Side-chain changes in a nanobody designed against a Puccinia phosphatidylethanolamine-binding protein

The target, a phosphatidylethanolamine-binding protein from Puccinia or one domain of it: MQIFRPAMVLAVCLLNPASAKSSHRRRDVCDVQNNDAALDACGMKKAFGGSTVYPELLANFSPKGALYVRYDNVVVGGAQQLAPNRVSAKPSLSMHFIQGPQSMSSKKFAALGIDYQPDGKLTKLFWLQPEMQVDRNTGAMTSTAAPIIPYKPPTPPQGTGTHEYVVLVFEEAGAGLSAFLAQNPHLKALLSGSFNLEDMLAHTQLRNSLVAGSFFKSTHQ

The starting binder, a nanobody (VHH) of 123 residues: AVQLQASGGGFVQPGGSLRLSCAASGFTVDDYGMGWFRQAPGKEREFVSAILPGDGFTYYADSVKGRFTISRDNSKNTVYLQMNSLRAEDTATYYCAAAYTLSLRRPEEVDYWGQGTQVTVSS

Predicted complex (target, then binder):
């Protein structure tokens, strides 16, 4: 399969400072205690371990916060089977950081909605919202920017099996994802089709800025 | 209307076991964070255990880890608390709770409370 190679130079910093707080062994989010966000993020990390998203779609899932995806009358806790009519409207997002909100109060985030069809190994975006800010008191995520990809209600086609719908949140760098894509129109066109997720994250400078994620499943109804 | 009906409390000797049940109506237990809190006389209501919506990851207060198990049966729309190796300090009114969040850890996060069921552990 042809992988898209836009004509641009990506300066990707592979800075992986060890997140270990106090010891030479690697620390997992599930090792952090007495922290509500860490406990919720740990629960979500374990739910991802029971899905095909990790490791088929992502090489690592090491969240720095808990993402709360809420549809009317549903809190997404990972692996839930949700009928399309329960996810037809855009969800509300909120996020709590494991290290606390004050380091994040001036930062911007992108929410990516990913439709993954494991049987066909097809990855598409159903949503891309740049320039989100996190309220330091409530964790509510809002944006005044236009979405790059407006929310497309999850509607798995008949005969394609169960899809995994993944919401990932990334910290934006520099002038932000919208400005970057405006300068790289071939990459923006890639986002409206099927793609390899790790390659897309590398080309959009998002590979090392994952903060949190959640997911649910849906099937044709 | 939303209701949480807690039951299964009673008197038990130290080292004994009880199973609490929380039957929900008016909503689906898998859609919400569910949990148990308890309140002894003269004390504030404290967290005991929670279960996440969906995959059902569970959390426990340190004082009950290894002794209590929260579980959910979606077909009965019911959450359970299996309490083993009971101690005198487990004596309290136990409350089932639901909230529009992942895990319930604090009473101020609760959207719906059950009525409570009394657990008494004494010789």
């Amino acid at each position: 399969m042809q992988i898209f190679r836009p004509a641009m130079v990506l300066a990707v910093c592979l800075l992986n400072p060890a997140s270990a707080k106090s010891s030479h062994r690697r620390r997992d989010v599930c090792d952090v205690q007495n922290n509500d966000a860490a406990l919720d993020a740990c629960g979500m990390k374990k739910a991802f371990g029971g899905s095909t998203v990790y490791p088929e779609l992502l090489a690592n899932f090491s969240p720095k916060g808990a993402l709360y995806v809420r549809y009317d009358n549903v809190v997404v806790g990972g692996a839930q089977q949700l009928a399309p009519n329960r996810v037809s409207a855009k969800p509300s997002l909120s996020m709590h950081f494991i290290q606390g909100p004050q380091s994040m109060s001036s930062k911007k985030f992108a929410a990516l909605g990913i439709d993954y069809q494991p049987d066909g190994k097809l990855t598409k975006l159903f949503w891309l919202q740049p320039e989100m800010q996190v309220d330091r008191n409530t964790g509510a995520m809002t944006s005044t920017a236009a979405p790059i990809i407006p929310y497309k209600p999850p509607t798995p086609p008949q005969g394609t099996g169960t899809h995994e719908y993944v919401v990932l949140v990334f910290e934006e760098a520099g002038a932000g994802l919208s400005a970057f894509l405006a300068q790289n129109p071939h990459l923006k066109a890639l986002l409206s089709g099927s793609f390899n997720l790790e390659d897309m994250l590398a080309h959009t400078q998002l590979r090392n800025s994952l903060v949190a994620g959640s997911f649910f499943k849906s099937t044709h109804q | 209307a939303v209701q949480l009906q807690a039951s299964g409390g009673g008197f038990v000797q130290p080292g004994g076991s009880l199973r609490l049940s929380c039957a929900a109506s008016g909503f689906t237990v898998d859609d919400y964070g569910m949990g148990w809190f308890r309140q002894a006389p003269g004390k504030e209501r404290e967290f005991v255990s929670a279960i996440l919506p969906g995959d059902g990851f569970t959390y426990y207060a340190d004082s009950v880890k290894g002794r209590f198990t929260i579980s959910r049966d979606n077909s009965k729309n019911t959450v359970y608390l299996q309490m083993n190796s009971l101690r005198a300090e487990d004596t309290a009114t136990y409350y089932c709770a639901a909230a529009y969040t992942l895990s319930l850890r604090r009473p101020e996060e609760v959207d719906y409370w059950g009525q409570g069921t009394q657990v008494t552990v004494s010789s």

The target site has two main parts. A helical stretch presents acidic Asp36 and Asp40, followed along its surface by Gly43, Met44, Lys46 and Ala47, with Leu39 alongside. The other part is a strand carrying Tyr68 and Arg70 and a loop from Asp72 to Gln80, with Arg86 nearby. The binder meets them with its three variable loops, CDR1, CDR2 and CDR3. Residues are numbered sequentially along each chain, not by an antibody scheme.

All structures and effects described here come from computer prediction, not measurement.

Problem: How does the starting design respond to G54Y in CDR2 together with Y100F in CDR3?

Solution: The mutant scores far below the start and cannot be placed reliably on the target. Binder Gly54 only grazes target Gly78 and Gln80, while binder Tyr100 lies against target Arg70, Asn73, Val74 and Val75 and hydrogen-bonds to the backbone of Tyr71 and Asn73. Phenylalanine lacks the hydroxyl for those bonds, and a ring at 54 may crowd the loop. Either mutation could be responsible, and neither is kept.

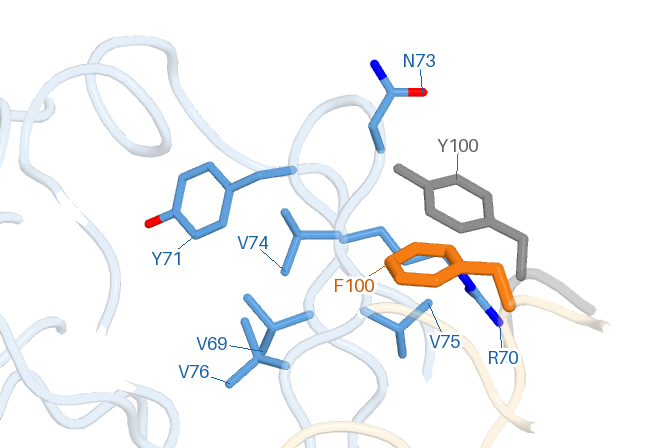
Y100F laid onto the earlier pose near target Arg70 to Val75, with the old side chain gray, the new one orange and target residues blue. Each close-up shows one of several predicted models, with close polar atoms joined by dashes; the discussion ignores those that don't recur across predictions.

Problem: What does the charge reversal D55K do in CDR2?

Solution: It is predicted to weaken binding greatly and is dropped. Binder Asp55 rests on target Ala47 and shares a backbone hydrogen bond with target Gly78, whereas the lysine mutant has no dependable modelled arrangement. A long, positive side chain may be awkward near target Lys46.

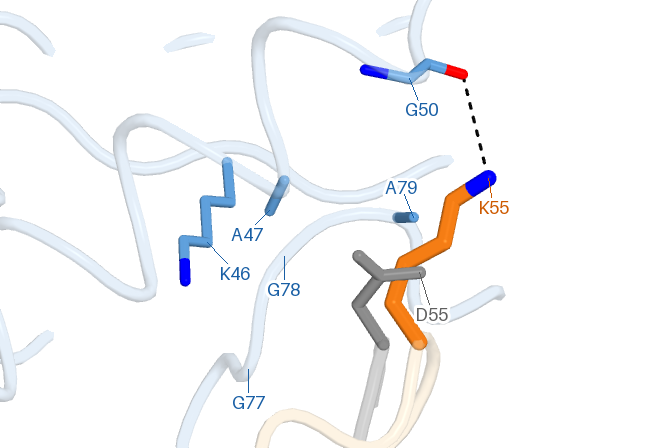
D55K beside target Lys46, Ala47 and Gly78.

Problem: What about D55A at the same position?

Solution: This mutation is computed to be favorable and gives the best design so far. Alanine keeps the contact with target Ala47 and the backbone bond to Gly78, and binder Ser103 gains a backbone hydrogen bond to target Asp40. A methyl group seems sufficient here, perhaps because it avoids the cost of drawing a charge partly out of water.

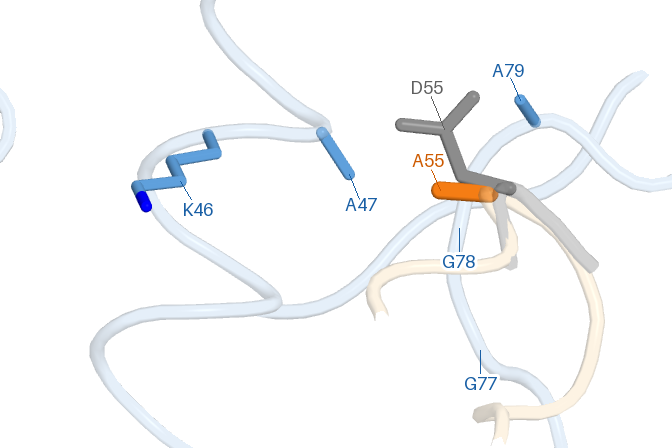
D55A with target Ala47, Gly77 and Gly78.

Problem: What follows from combining R105L and R106E in CDR3?

Solution: The result is a much poorer predicted binder, with no trustworthy placement, and is set aside. Binder Arg105 and Arg106 both form salt bridges with target Asp36. The mutations remove both positive charges and add a negative one, probably turning attraction into repulsion.

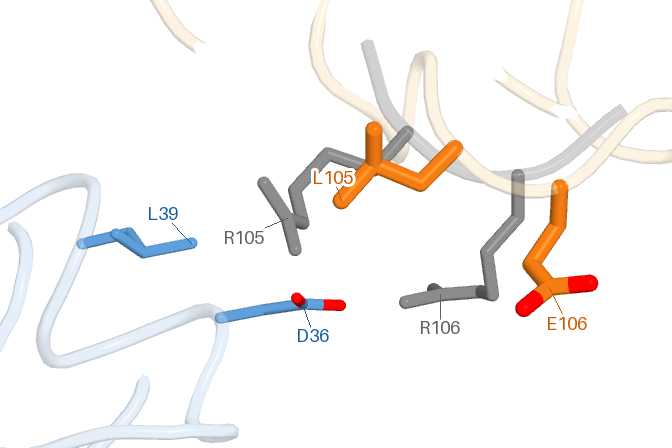
R105L and R106E overlaid on the earlier pose, with target Asp36 and Leu39.

Problem: How does R105S fare as a single mutation?

Solution: It scores far below the best design so far, so Arg105 stays. Serine has neither the reach nor the charge to reproduce that arginine's packing and salt bridge with target Asp36, and the complex becomes uncertain. Binder Arg106 apparently cannot compensate.

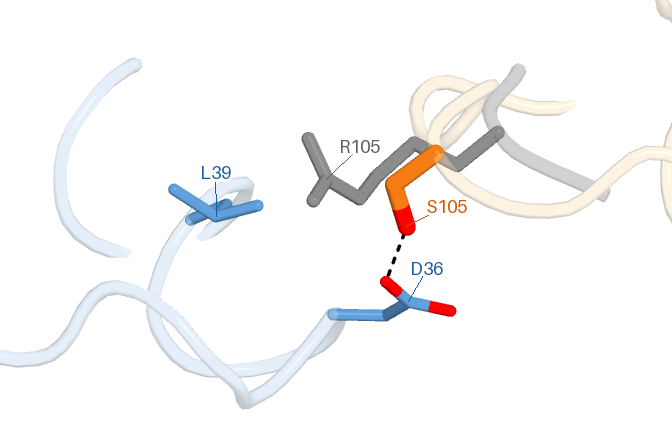
R105S near target Asp36 and Leu39.

Problem: In CDR1, what is the effect of D31L?

Solution: It is computed to be unfavorable and is not kept. Binder Asp31 forms a salt bridge with target Arg86, touches Val74 and bonds backbone to backbone with Val75. Leucine trades all this for contact with target Gln80. Other contacts shift too: binder Pro53 leaves target Val75, and binder Tyr100 loses target Arg70. The aspartate may help align the binder along the target loop.

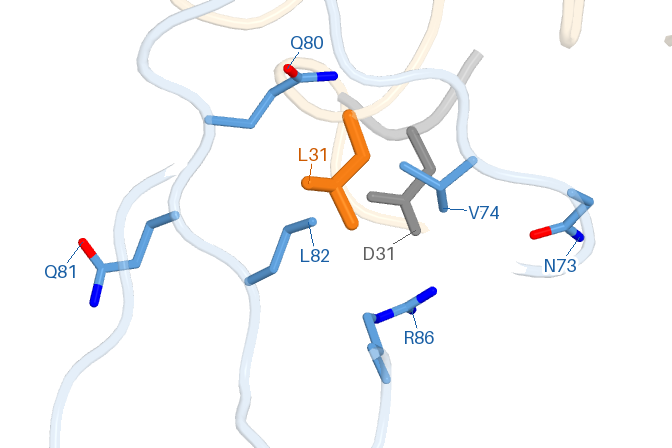
D31L among target Val74, Gln80 and Arg86.

Problem: Does A55V change the prediction?

Solution: The mutant scores about level with the best design so far, which retains Ala55. Valine makes the same contact with target Ala47 and the same backbone bond to Gly78. There seems to be room for a small branched side chain, but no reward for it.

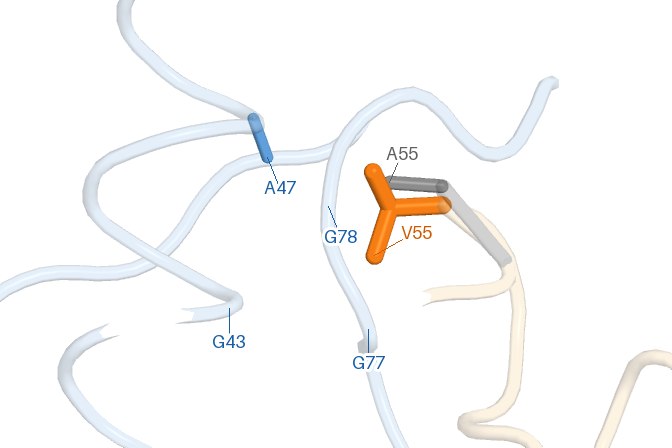
A55V with target Gly43, Ala47 and Gly78.

Problem: What happens with R106D alone?

Solution: Predicted binding weakens sharply, and the mutation is discarded. The salt bridge from binder Arg106 to target Asp36 is no longer possible, and no reliable complex emerges. Two aspartates facing each other would be expected to repel, even with binder Arg105 still present.

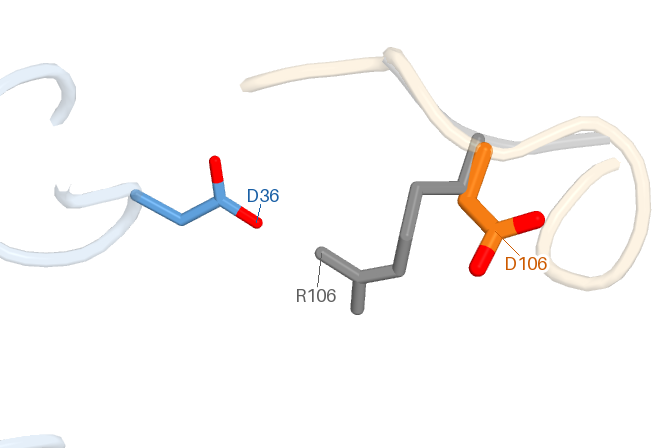
R106D superimposed on the earlier pose beside target Asp36.

Problem: How do L52F and Y59W perform together in CDR2?

Solution: The mutant is a better predicted binder, and both mutations are carried forward. Binder Leu52 has no consistent target contact, but phenylalanine reaches target Asp40, Gly43 and Gly77. Tryptophan at 59 leans on target Leu39, as tyrosine does. The gain comes although binder Tyr100 loses some contacts with target Arg70, Tyr71 and Val74. A ring covering the flat surface left by glycines is a plausible cause, but the two mutations are not tested separately.

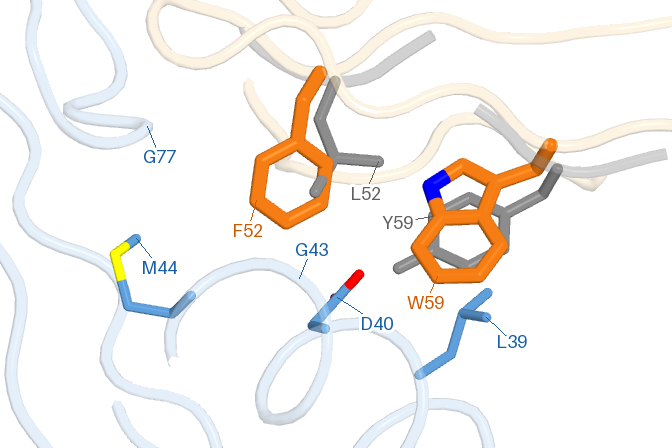
L52F and Y59W with target Leu39, Asp40, Gly43 and Gly77.

Problem: What comes of pairing A55R with Y100N?

Solution: The pair scores below the best design so far and is left behind. Arginine preserves the contacts with target Ala47 and Gly78 and also reaches Gly50. Asparagine keeps the backbone bond to target Arg70 but loses the tyrosine's packing against Asn73 and Val75. The missing ring is a likely cost, though the arginine may contribute.

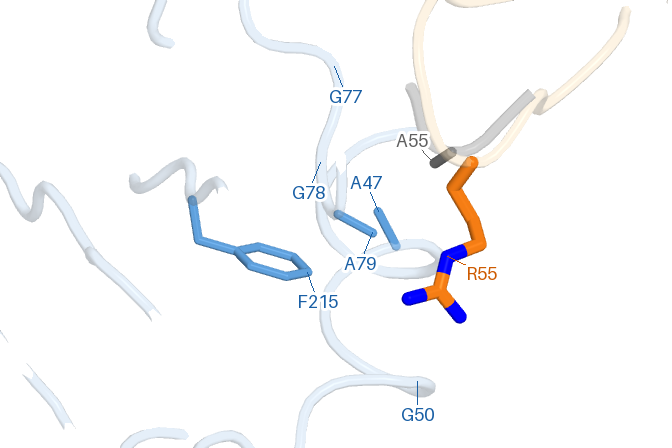
A55R near target Ala47, Gly50 and Gly78.

Problem: Where does a mutant with two histidines, F52H and R106H, rank?

Solution: Predicted binding is essentially unchanged, and neither mutation is adopted. Binder His52 still covers target Gly43 and Gly77, giving up Asp40 but hydrogen-bonding to the Gly77 backbone. Binder His106 replaces the salt bridge to target Asp36 with a hydrogen bond and packing. Each appears a workable substitute, although opposing effects could be cancelling.

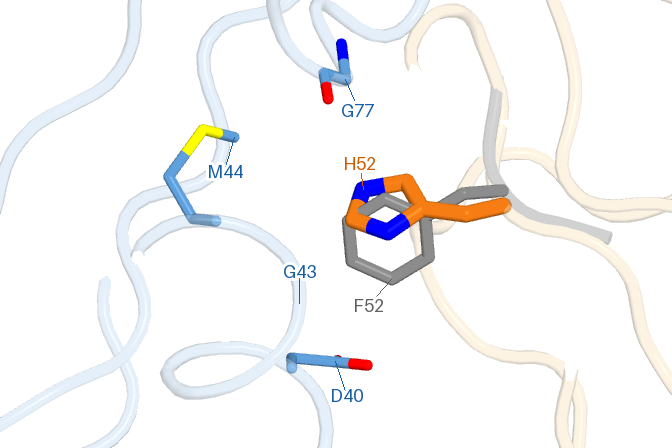
F52H with target Asp40, Gly43, Met44 and Gly77.

Problem: What does T101Y do in CDR3?

Solution: It is computed to be highly unfavorable, so Thr101 remains. The threonine only brushes target Tyr68, Arg70 and Val75, and with tyrosine the binder's position is unresolved. Light contact need not mean spare room: the ring may clash or reshape CDR3, though the contacts cannot establish this.

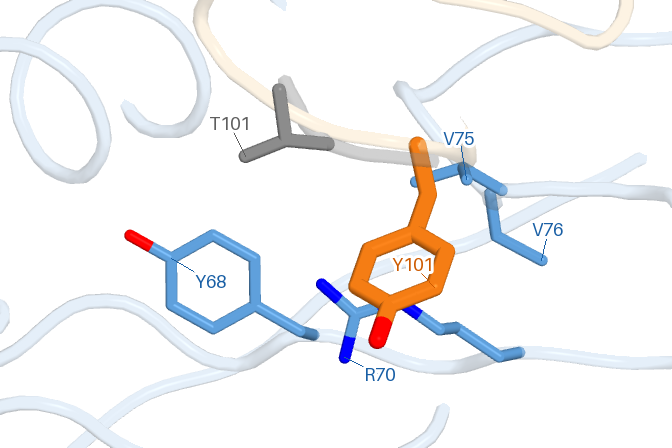
T101Y placed on the earlier pose near target Tyr68, Arg70 and Val75.

Problem: How does an aromatic side chain at 105, through R105Y, compare?

Solution: This mutant is a far poorer predicted binder and is not retained. Tyrosine still touches target Asp36 and Leu39, but the arginine's salt bridge to Asp36 is gone. That suggests bulk and packing cannot replace the positive charge.

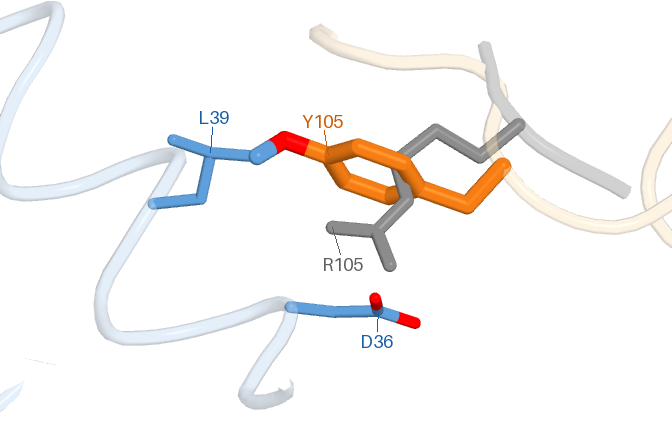
R105Y beside target Asp36 and Leu39.

Problem: Back in CDR1, what is the outcome of Y32K?

Solution: It is predicted to strengthen binding and joins the best design so far. Lysine hydrogen-bonds to the backbone of target Asn73, as tyrosine does, but without the ring's packing on that residue. The contacts do not explain the gain.

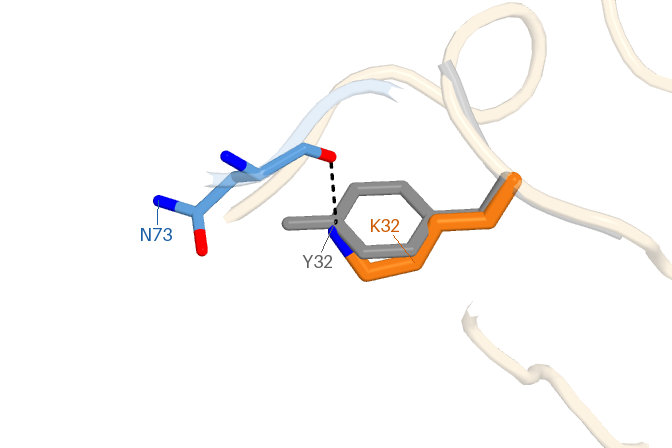
Y32K next to target Asn73.

Problem: What results from F57I with W59Y, which restores the starting residue at 59?

Solution: The mutant scores above the best design so far and takes its place. Isoleucine keeps the phenylalanine's contacts with target Gly43 and Lys46. Tyrosine stays against target Leu39 and adds a hydrogen bond to its backbone. Elsewhere, binder Phe52 gains target Met44, and binder Glu109 no longer sits close to the like charge of target Asp36. CDR2 may fit the helix more closely, but neither mutation can be credited alone.

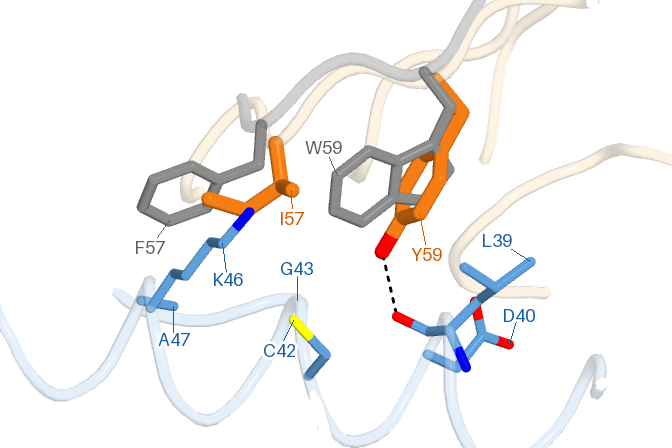
F57I and W59Y along target Leu39, Gly43 and Lys46.

Problem: How does the design respond to R105G?

Solution: The mutation is computed to be very unfavorable and is rejected. Glycine leaves no side chain to pair with target Asp36 or lie against Leu39, and the binder finds no well-defined placement. Extra flexibility may matter, but lost charge is what all the replacements at 105 share.

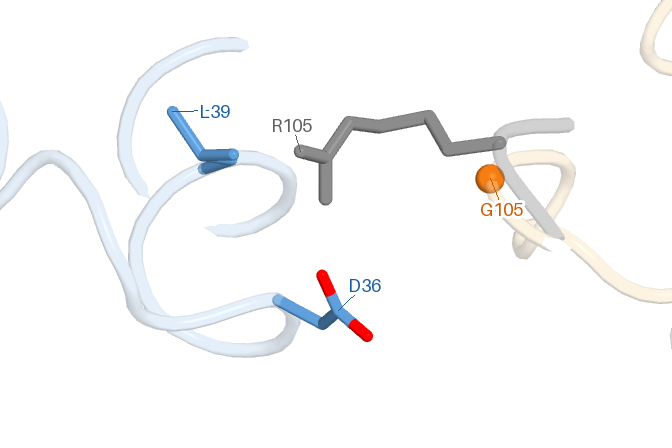
R105G mapped onto the earlier pose, with target Asp36 and Leu39.

Problem: What if F52L and A55D return two CDR2 positions to their starting residues?

Solution: Binding is predicted to weaken greatly, so Phe52 and Ala55 stay. Leucine touches only target Gly43, losing Asp40, Met44 and Gly77. Aspartate keeps target Ala47 and the Gly78 backbone bond and touches Ala79, but loses the bond to Gly77. Farther off, binder Arg105 loses its salt bridge to target Asp36, and binder Tyr100 its backbone bond to target Arg70. Together these positions seem to influence how CDR3 is seated as well.

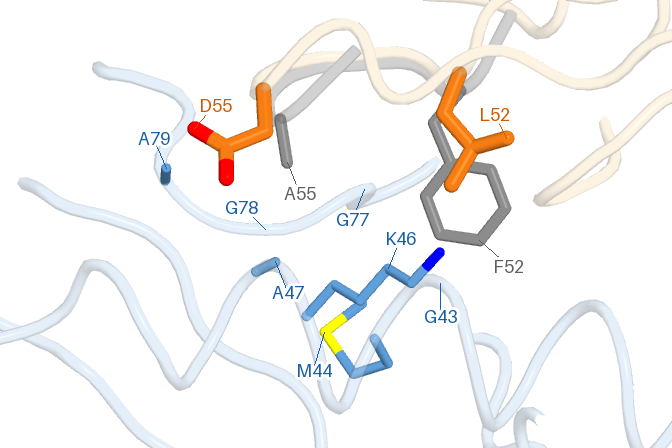
F52L and A55D with target Gly43, Met44, Ala47, Gly77 and Gly78.

The best design overall is the mutant produced by F57I and W59Y. It differs from the start by Y32K, L52F, D55A and F57I, scores far above it, and has a confidently predicted interface.

Its sequence: AVQLQASGGGFVQPGGSLRLSCAASGFTVDDKGMGWFRQAPGKEREFVSAIFPGAGITYYADSVKGRFTISRDNSKNTVYLQMNSLRAEDTATYYCAAAYTLSLRRPEEVDYWGQGTQVTVSS

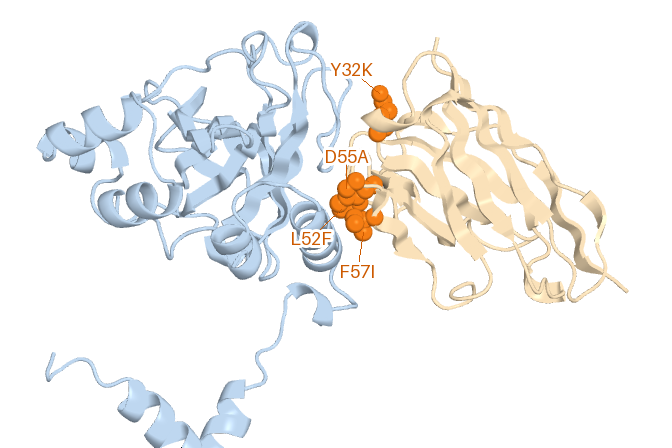
The whole final complex, with the target pale blue, the binder pale orange and side chains that differ from the start as orange spheres.

The predictions favor a binder that meets target Asp36 with positive charge. Binder position 105 calls for arginine, since serine, tyrosine and glycine all score far lower. Arginine also suits 106, where histidine is tolerated in one double mutant and acidic residues are best avoided. Nearby, binder Ser103 hydrogen-bonds to target Asp40, and binder Leu102 touches target Asp40, Met44, Tyr68 and Val75, though neither position is varied.

Across the target helix and Gly77 and Gly78, the favored CDR2 has a flat ring at 52, a small uncharged alanine or valine at 55, and isoleucine at 57 paired with tyrosine at 59. Along the target loop, the predictions prefer binder Asp31 for its salt bridge to target Arg86, and lysine over tyrosine at 32. Binder Tyr100 appears worth keeping, although it is changed only in double mutants. Beyond protecting the contacts with target Asp36, the predictions argue against aspartate or lysine at 55, leucine at 31 and a bulky tyrosine at 101.